# Replacements in a nanobody against a Bdellovibrio DUF3857 protein

Target, a DUF3857 domain-containing protein from an unclassified Bdellovibrio: MKSLFAALLVSLAFLGSAHASEWTHVLTTTLMTTSPDYKDILIHERGTYSEIRLQVMGHARIDRFDTISHVLWGKQVFGLDGEYQPEDVRTATLDKATKIRWVRIYASSLPEGMPIPVRIWMR

Starting binder, a 126-residue nanobody: QVQLVESGGGLVQAGGSLRLSCAASGRTSSIYAMGWFRQAQGKEREFVATIFWSDGDTYYTNSVKGRFTISRDDATNTVYLQMNSLKPEDTAIYYCAAAAPFRRYSRRDFNLFAYWGQGTQVTVSS

Here is the predicted structure of the unmutated complex.
Amino acid sequence: MKSLFAALLVSLAFLGSAHASEWTHVLTTTLMTTSPDYKDILIHERGTYSEIRLQVMGHARIDRFDTISHVLWGKQVFGLDGEYQPEDVRTATLDKATKIRWVRIYASSLPEGMPIPVRIWMR
Amino acid sequence: QVQLVESGGGLVQAGGSLRLSCAASGRTSSIYAMGWFRQAQGKEREFVATIFWSDGDTYYTNSVKGRFTISRDDATNTVYLQMNSLKPEDTAIYYCAAAAPFRRYSRRDFNLFAYWGQGTQVTVSS
């Protein structure tokens, strides 16, 4: 009975703060057919993050997504690559919480001369 | 290709100040960040400070915050590290580094600091 009450109280506390790990909208930018075949996007929100959410507002193939730390150490993120339809959203979990200074997005199958908006959240 | 030359190292008493300089030459127009690293004897090289070229944003390792200031001079392609309130623990070889674009599609982990200076010794005596 004591462990059930403790578990219930802890569960009620977490239920009351079920949104404690809120997504931070860190960036809206655009993708275009440019050289080089990637875009570096600065993250002004200086935090430590363990999850990334990417929304692509048009037809595109995301070939690769990297995080780059404040010491310019880059890591490939898995789970955000693939074919996107307009407004598709994907979420990826990082191996560990990471200080992210910017992200690098490789994209293809972009419409010629048309910028495709993307939105990025992190937590 | 980019060449980096550090200067301004030397011997200084604890509590003193020193200013390091790093002059970049060669194909510098592609540089988007420069930084300082240091390596104490018997230790691994560690990050000290970075400055980003596009917006001038800076980042410091915790042990130097409030004491060290990184800055740049676009006219001379030079980055400085002003080191105040120096401690014996700051004794190290200080390296300048620069980041420039290169494509890395096949590697999962990579470092964007492509160019490094030879280092300058900083010694802080008690």

The site comprises target strand residues, including Arg64, Asp66, Ile68, Leu72 to Gln76, Arg101 and Trp102, and loop residues such as Arg46, His70 and Phe78. The binder's CDR3 pairs backbone to backbone with target Leu72, Gly74 and Gln76, while CDR2 lies near Arg46, His70 and Arg101. Numbering is sequential along each chain, not by an antibody scheme.

All structures and effects on binding are computed from a predicted interface, not measured. Each step replaces binder residues in the best design so far and is compared with it.

## R108G and N111E

R108G with N111E appears to impair predicted binding and is not kept. In CDR3, Arg108 pairs with the backbone of target Gln76 and rests on Phe78, while Asn111 lies against target Trp73. Glycine removes a side chain and glutamate adds a charge, but the variant cannot be placed reliably, so the cause is unresolved.

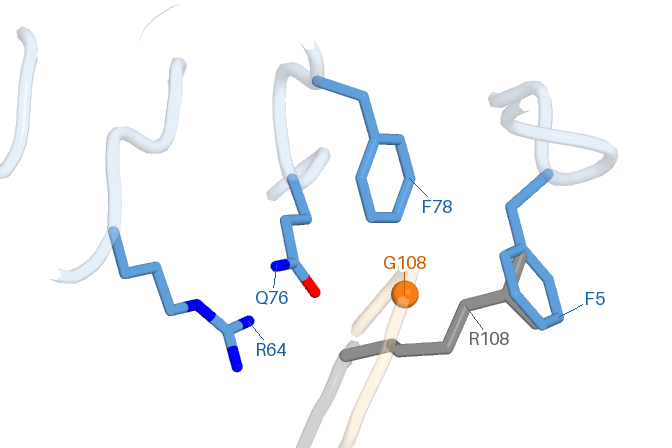
R108G near target Arg64, Gln76 and Phe78, with the old side chain gray, the new one orange and target residues blue. Here and below, any dashes link polar atoms that lie close in one sampled model; a bond that most other predictions lack is treated as absent in the text.

## S106N and D109E

According to the prediction, S106N with D109E makes the binder better at holding the target, and both CDR3 replacements are kept. Like serine, Asn106 only grazes target Arg64. Glu109 retains aspartate's salt bridge to target Lys75, adds a hydrogen bond to Trp73 and packs against both. Its extra reach is a plausible explanation, although neither replacement is tested alone.

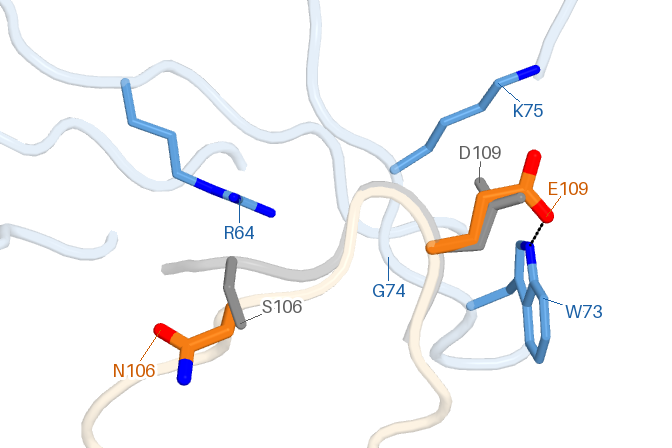
D109E and S106N with target Arg64, Trp73, Gly74 and Lys75.

## F52L

Binding-wise, the F52L variant is predicted to be essentially unchanged, and Phe52 stays. This CDR2 ring contacts target Leu72, Arg101 and Trp102, whereas leucine reaches only Trp102. New hydrogen bonds from binder Tyr59 to target Arg101 and from binder Tyr105 to target Arg64 may compensate.

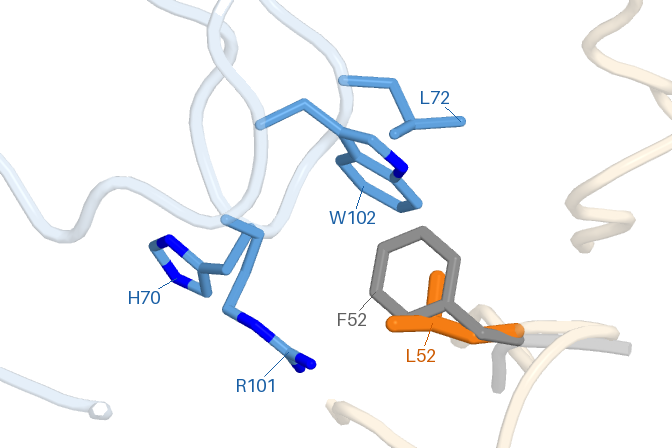
F52L with target His70, Leu72, Arg101 and Trp102.

## Y59L and L112Q

What Y59L with L112Q does to modelled binding is reduce it sharply, and the pair is dropped. Tyr59 in CDR2 lies against target Arg46, His70 and Arg101. Leu112 in CDR3 covers target Ile68, Leu72 and Trp102, a hydrophobic patch that polar glutamine should suit poorly. No dependable bound structure emerges, so either replacement could be responsible.

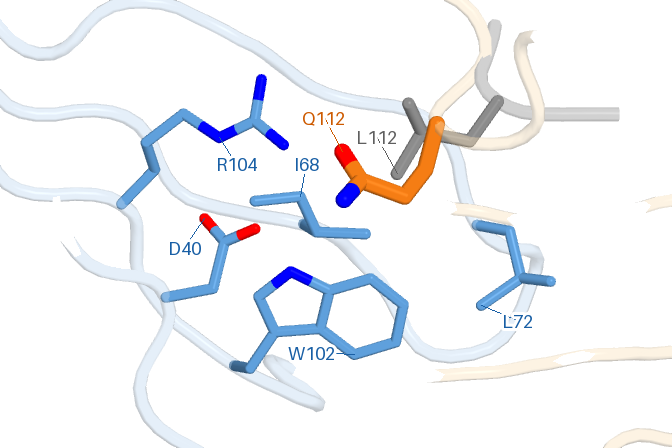
L112Q near target Ile68, Leu72 and Trp102.

## Y59D and R104G

Once Y59D and R104G are introduced, the binder is expected to be neither tighter nor weaker, and neither is kept. Asp59 trades tyrosine's packing for salt bridges to target Arg46 and Lys99. In CDR3, Gly104 forfeits arginine's salt bridge to target Asp37, and binder Asp55 loses one to target Arg101. These gains and losses may cancel.

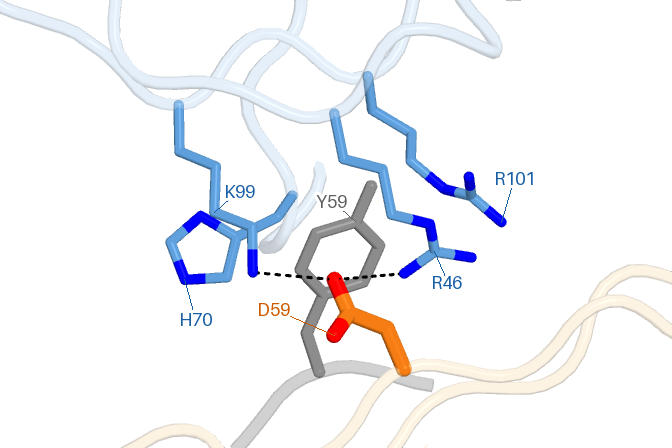
Y59D with target Arg46, His70, Lys99 and Arg101.

## D57R and F102M

Variant D57R with F102M shows a predicted gain in affinity and becomes the best design so far. In CDR2, Asp57 forms salt bridges with target Arg46 and Arg101. Arg57 instead packs against them, despite the like charges, and hydrogen-bonds to the backbone of target His44. In CDR3, Phe102 only brushes target Tyr38 and Arg104, whereas Met102 contacts Asp40. The new contacts may outweigh the repulsion, but their separate contributions are unknown.

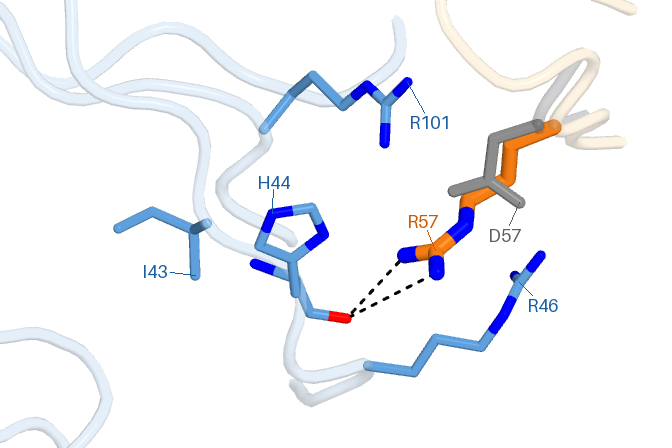
D57R with target His44, Arg46 and Arg101.

## F110Y

F110Y appears to improve predicted binding and is carried forward. This CDR3 ring still contacts target Asp66 and pairs with the Gly74 backbone, though it leaves Ile68. The added hydroxyl hydrogen-bonds to Asp66, giving the carboxylate a polar partner, which probably explains the gain. Binder Met102 also reaches target Trp102, and the backbone of binder Asn106 bonds to target Arg64.

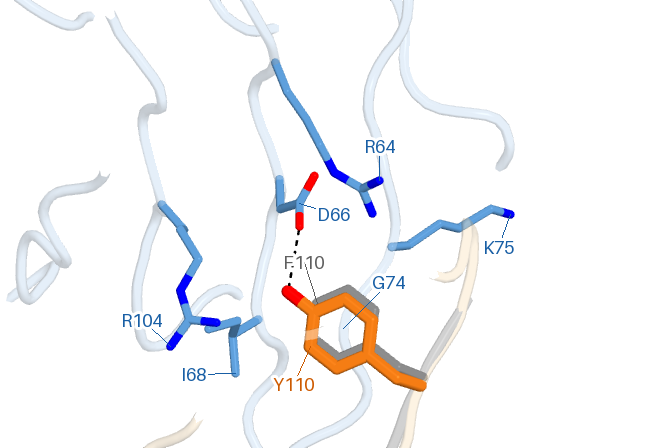
F110Y with target Asp66, Ile68 and Gly74.

## Y105Q and R108K

According to the prediction, Y105Q with R108K makes the binder worse at holding the target, so both CDR3 replacements are discarded. Tyr105 makes little contact, while Gln105 gains backbone hydrogen bonds with target Arg64 and Tyr106. Lys108 keeps the contacts with target Gln76 and Phe78 but loses arginine's salt bridge to Asp95. That loss may contribute, as may the vanished bond between binder Asn106 and target Arg64.

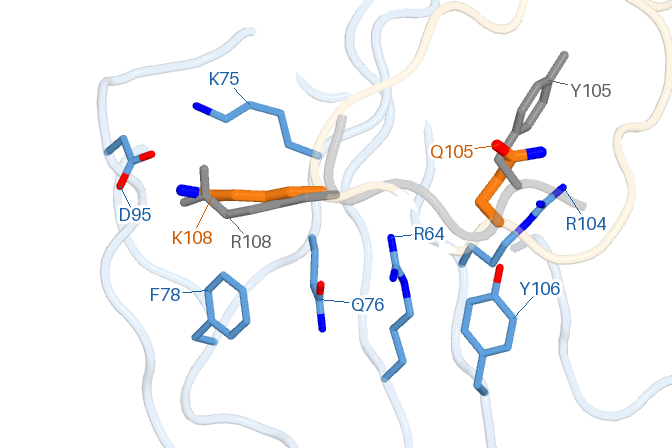
R108K and Y105Q with target Arg64, Gln76, Phe78, Asp95 and Tyr106.

## N106Y and E109Q

Binding-wise, the N106Y and E109Q variant is predicted to be impaired, and it is set aside. Binder Tyr106 loses the backbone hydrogen bond to target Arg64. Gln109 preserves glutamate's packing and its bond to target Trp73 but, being neutral, cannot form the Lys75 salt bridge. This suggests that charge matters here, although position 106 could also account for the decline.

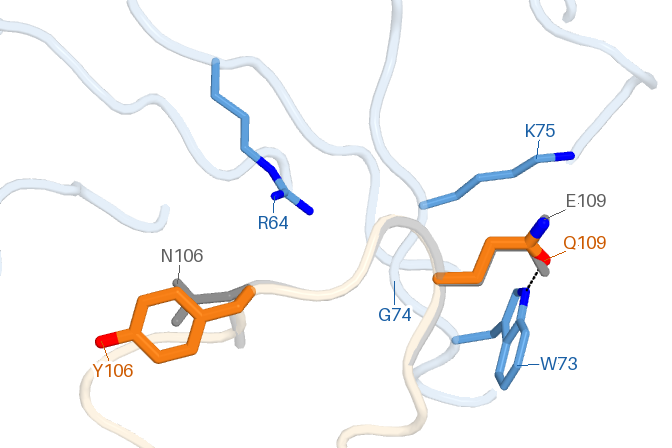
E109Q and N106Y with target Arg64, Trp73 and Lys75.

## Y32F and P101G

What Y32F with P101G does to computed binding is improve it, and both are retained. Phe32 in CDR1 contacts target Leu72 and Trp102 just as tyrosine does. Position 101 in CDR3 makes no lasting contact as proline or glycine. The contacts do not explain the gain; a less polar ring or a more flexible loop might.

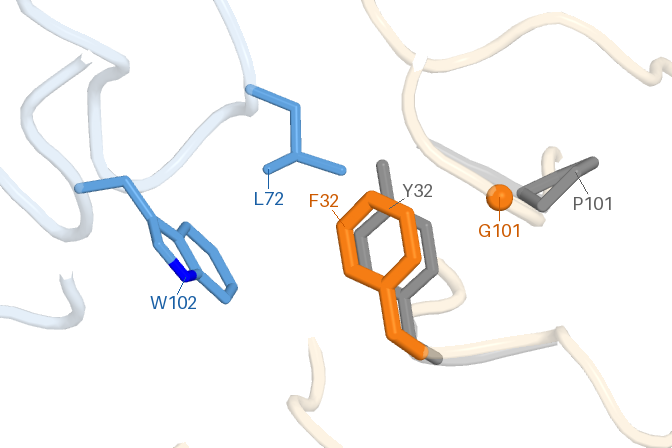
Y32F and P101G with target Leu72 and Trp102.

## A99T and L112R

Once A99T and L112R are introduced into CDR3, the binder is expected to be much weaker, and both are dropped. Position 99 only skims target Leu72 either way. Arg112 keeps leucine's contacts and adds a salt bridge to target Asp40, but brings positive charge near target Arg104 and onto a hydrophobic patch. Binder Phe47 and Thr50 lose target His70, and Arg57 loses its His44 bond, suggesting a wider disturbance.

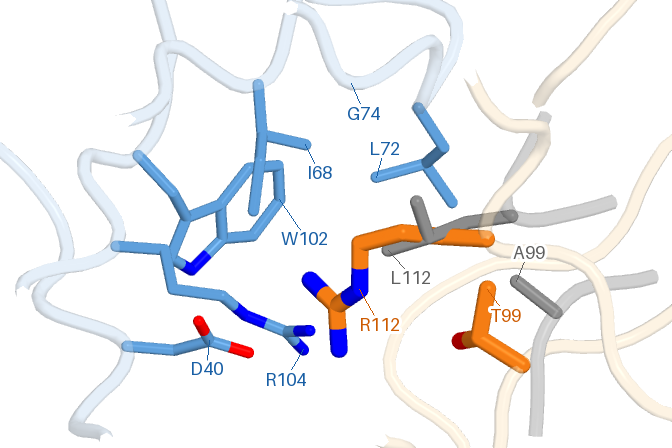
L112R and A99T with target Asp40, Ile68, Leu72 and Arg104.

## R103Q

Variant R103Q shows essentially no change in predicted affinity, so Arg103 stays. This CDR3 position hydrogen-bonds to target Arg104 through its backbone, which glutamine does equally well. The positive charge therefore seems dispensable.

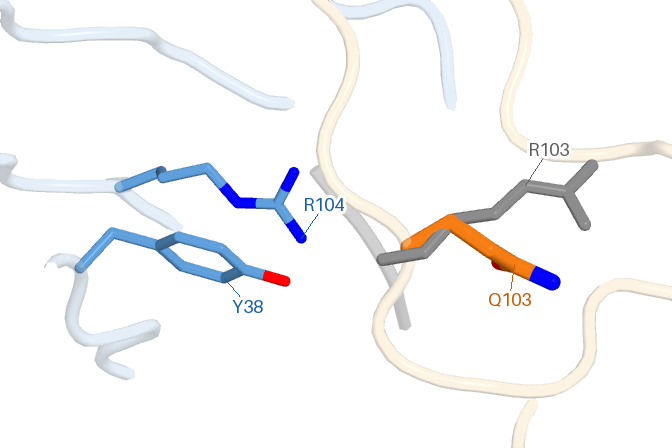
R103Q with target Tyr38 and Arg104.

## Y110Q and L112I

Y110Q with L112I appears to impair modelled binding severely and is not kept. Gln110 still pairs with the backbone of target Gly74 but loses the ring's packing and the Asp66 hydrogen bond. Ile112 retains leucine's contacts with target Ile68 and Leu72, while binder Thr50 and Phe52 lose target His70. The missing ring is the likelier cause, though isoleucine's different branching cannot be excluded.

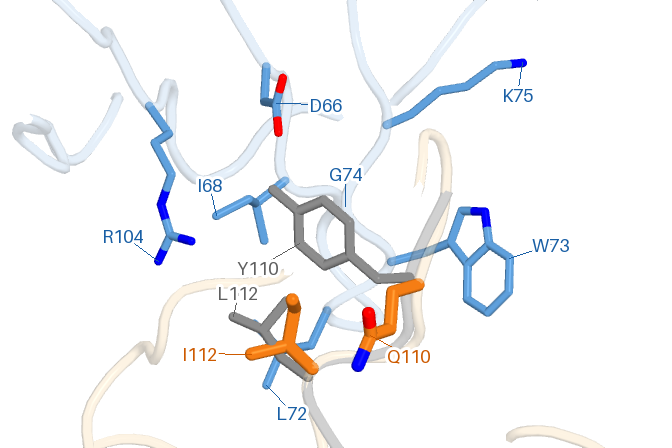
Y110Q and L112I with target Asp66, Ile68, Leu72 and Gly74.

## F52I and R103I

According to the prediction, F52I with R103I makes the binder far worse at holding the target, and the pair is discarded. Ile52 keeps only target Trp102, losing His70, Leu72 and Arg101, while Ile103 preserves the backbone bond to target Arg104. Leucine at 52 shed similar contacts without penalty, so lost packing alone is an incomplete explanation. Branching near the backbone at either position may matter, as binder Phe47 and Thr50 also leave target His70.

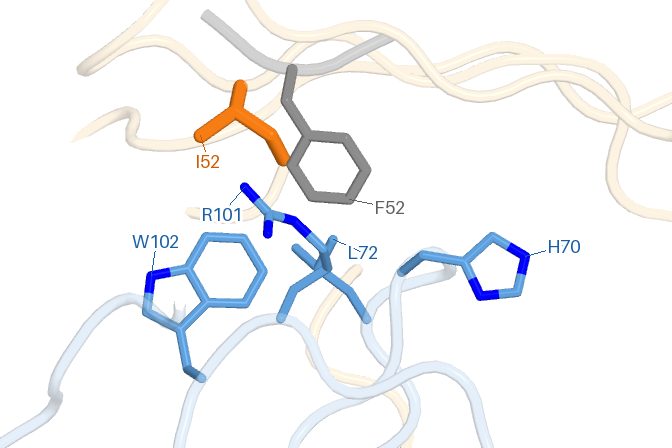
F52I with target His70, Leu72, Arg101 and Trp102.

## R57F

Binding-wise, the R57F variant is predicted to be greatly impaired, and Arg57 stays. Phenylalanine rests on target Arg101 but gives up the His44 hydrogen bond and the Arg46 packing. Binder Phe47 and Thr50 again lose target His70. Since aspartate and arginine both make polar contacts here, this charged surface probably suits a side chain that can do so.

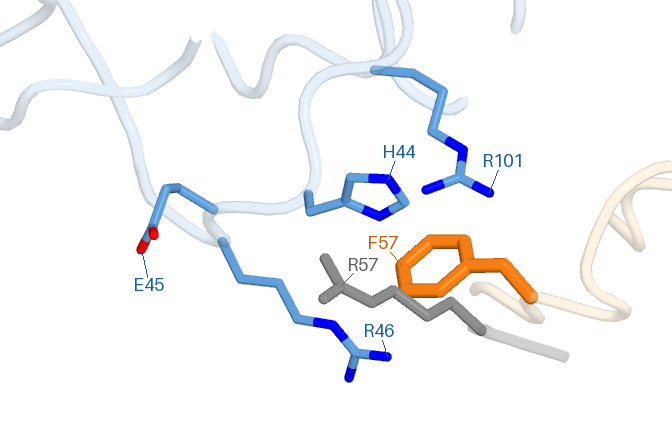
R57F with target His44, Arg46 and Arg101.

## The final design

The best design overall carries Y32F, D57R, P101G, F102M, S106N, D109E and F110Y. It is predicted to bind far better than the starting nanobody, with a confidently modelled interface.

Final sequence: QVQLVESGGGLVQAGGSLRLSCAASGRTSSIFAMGWFRQAQGKEREFVATIFWSDGRTYYTNSVKGRFTISRDDATNTVYLQMNSLKPEDTAIYYCAAAAGMRRYNRREYNLFAYWGQGTQVTVSS

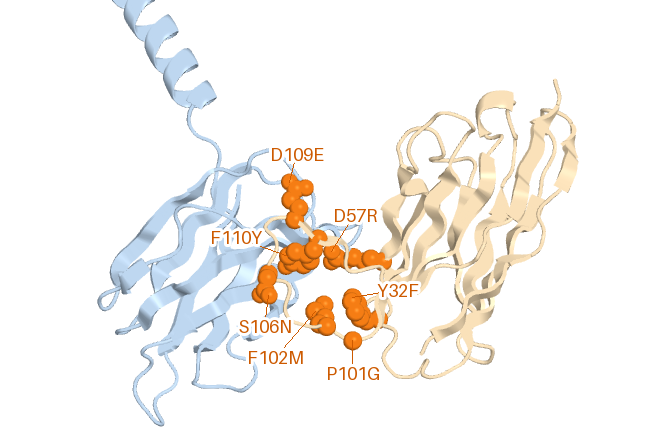
The final complex, with the target pale blue, the binder pale orange and side chains that differ from the start as orange spheres.

## What the target wants from a binder

The predictions favor a CDR3 that pairs with the backbone of target Leu72, Gly74 and Gln76. Along it, they favor binder Arg108 for target Phe78 and Asp95, glutamate at 109 for Trp73 and Lys75, tyrosine at 110 for Asp66, and leucine at 112 for Ile68 and Leu72. Binder Phe32, Phe52 and Met102 supply hydrophobic cover for target Trp102, and polar Arg57 reaches the His44 backbone. Only the preferences for Tyr110 and Arg57 over phenylalanine are isolated by single replacements.

There is some predicted latitude, with leucine at binder position 52, glutamine at 103, and Asp59 together with Gly104. The predictions argue against phenylalanine at 57 and, from paired replacements, against replacing Arg108 or Leu112, neutralizing Glu109, removing the ring at 110 or placing isoleucine at both 52 and 103. Changes that pull binder Thr50 away from target His70 also warrant caution, since that bond disappears in every large predicted loss with an interpretable structure.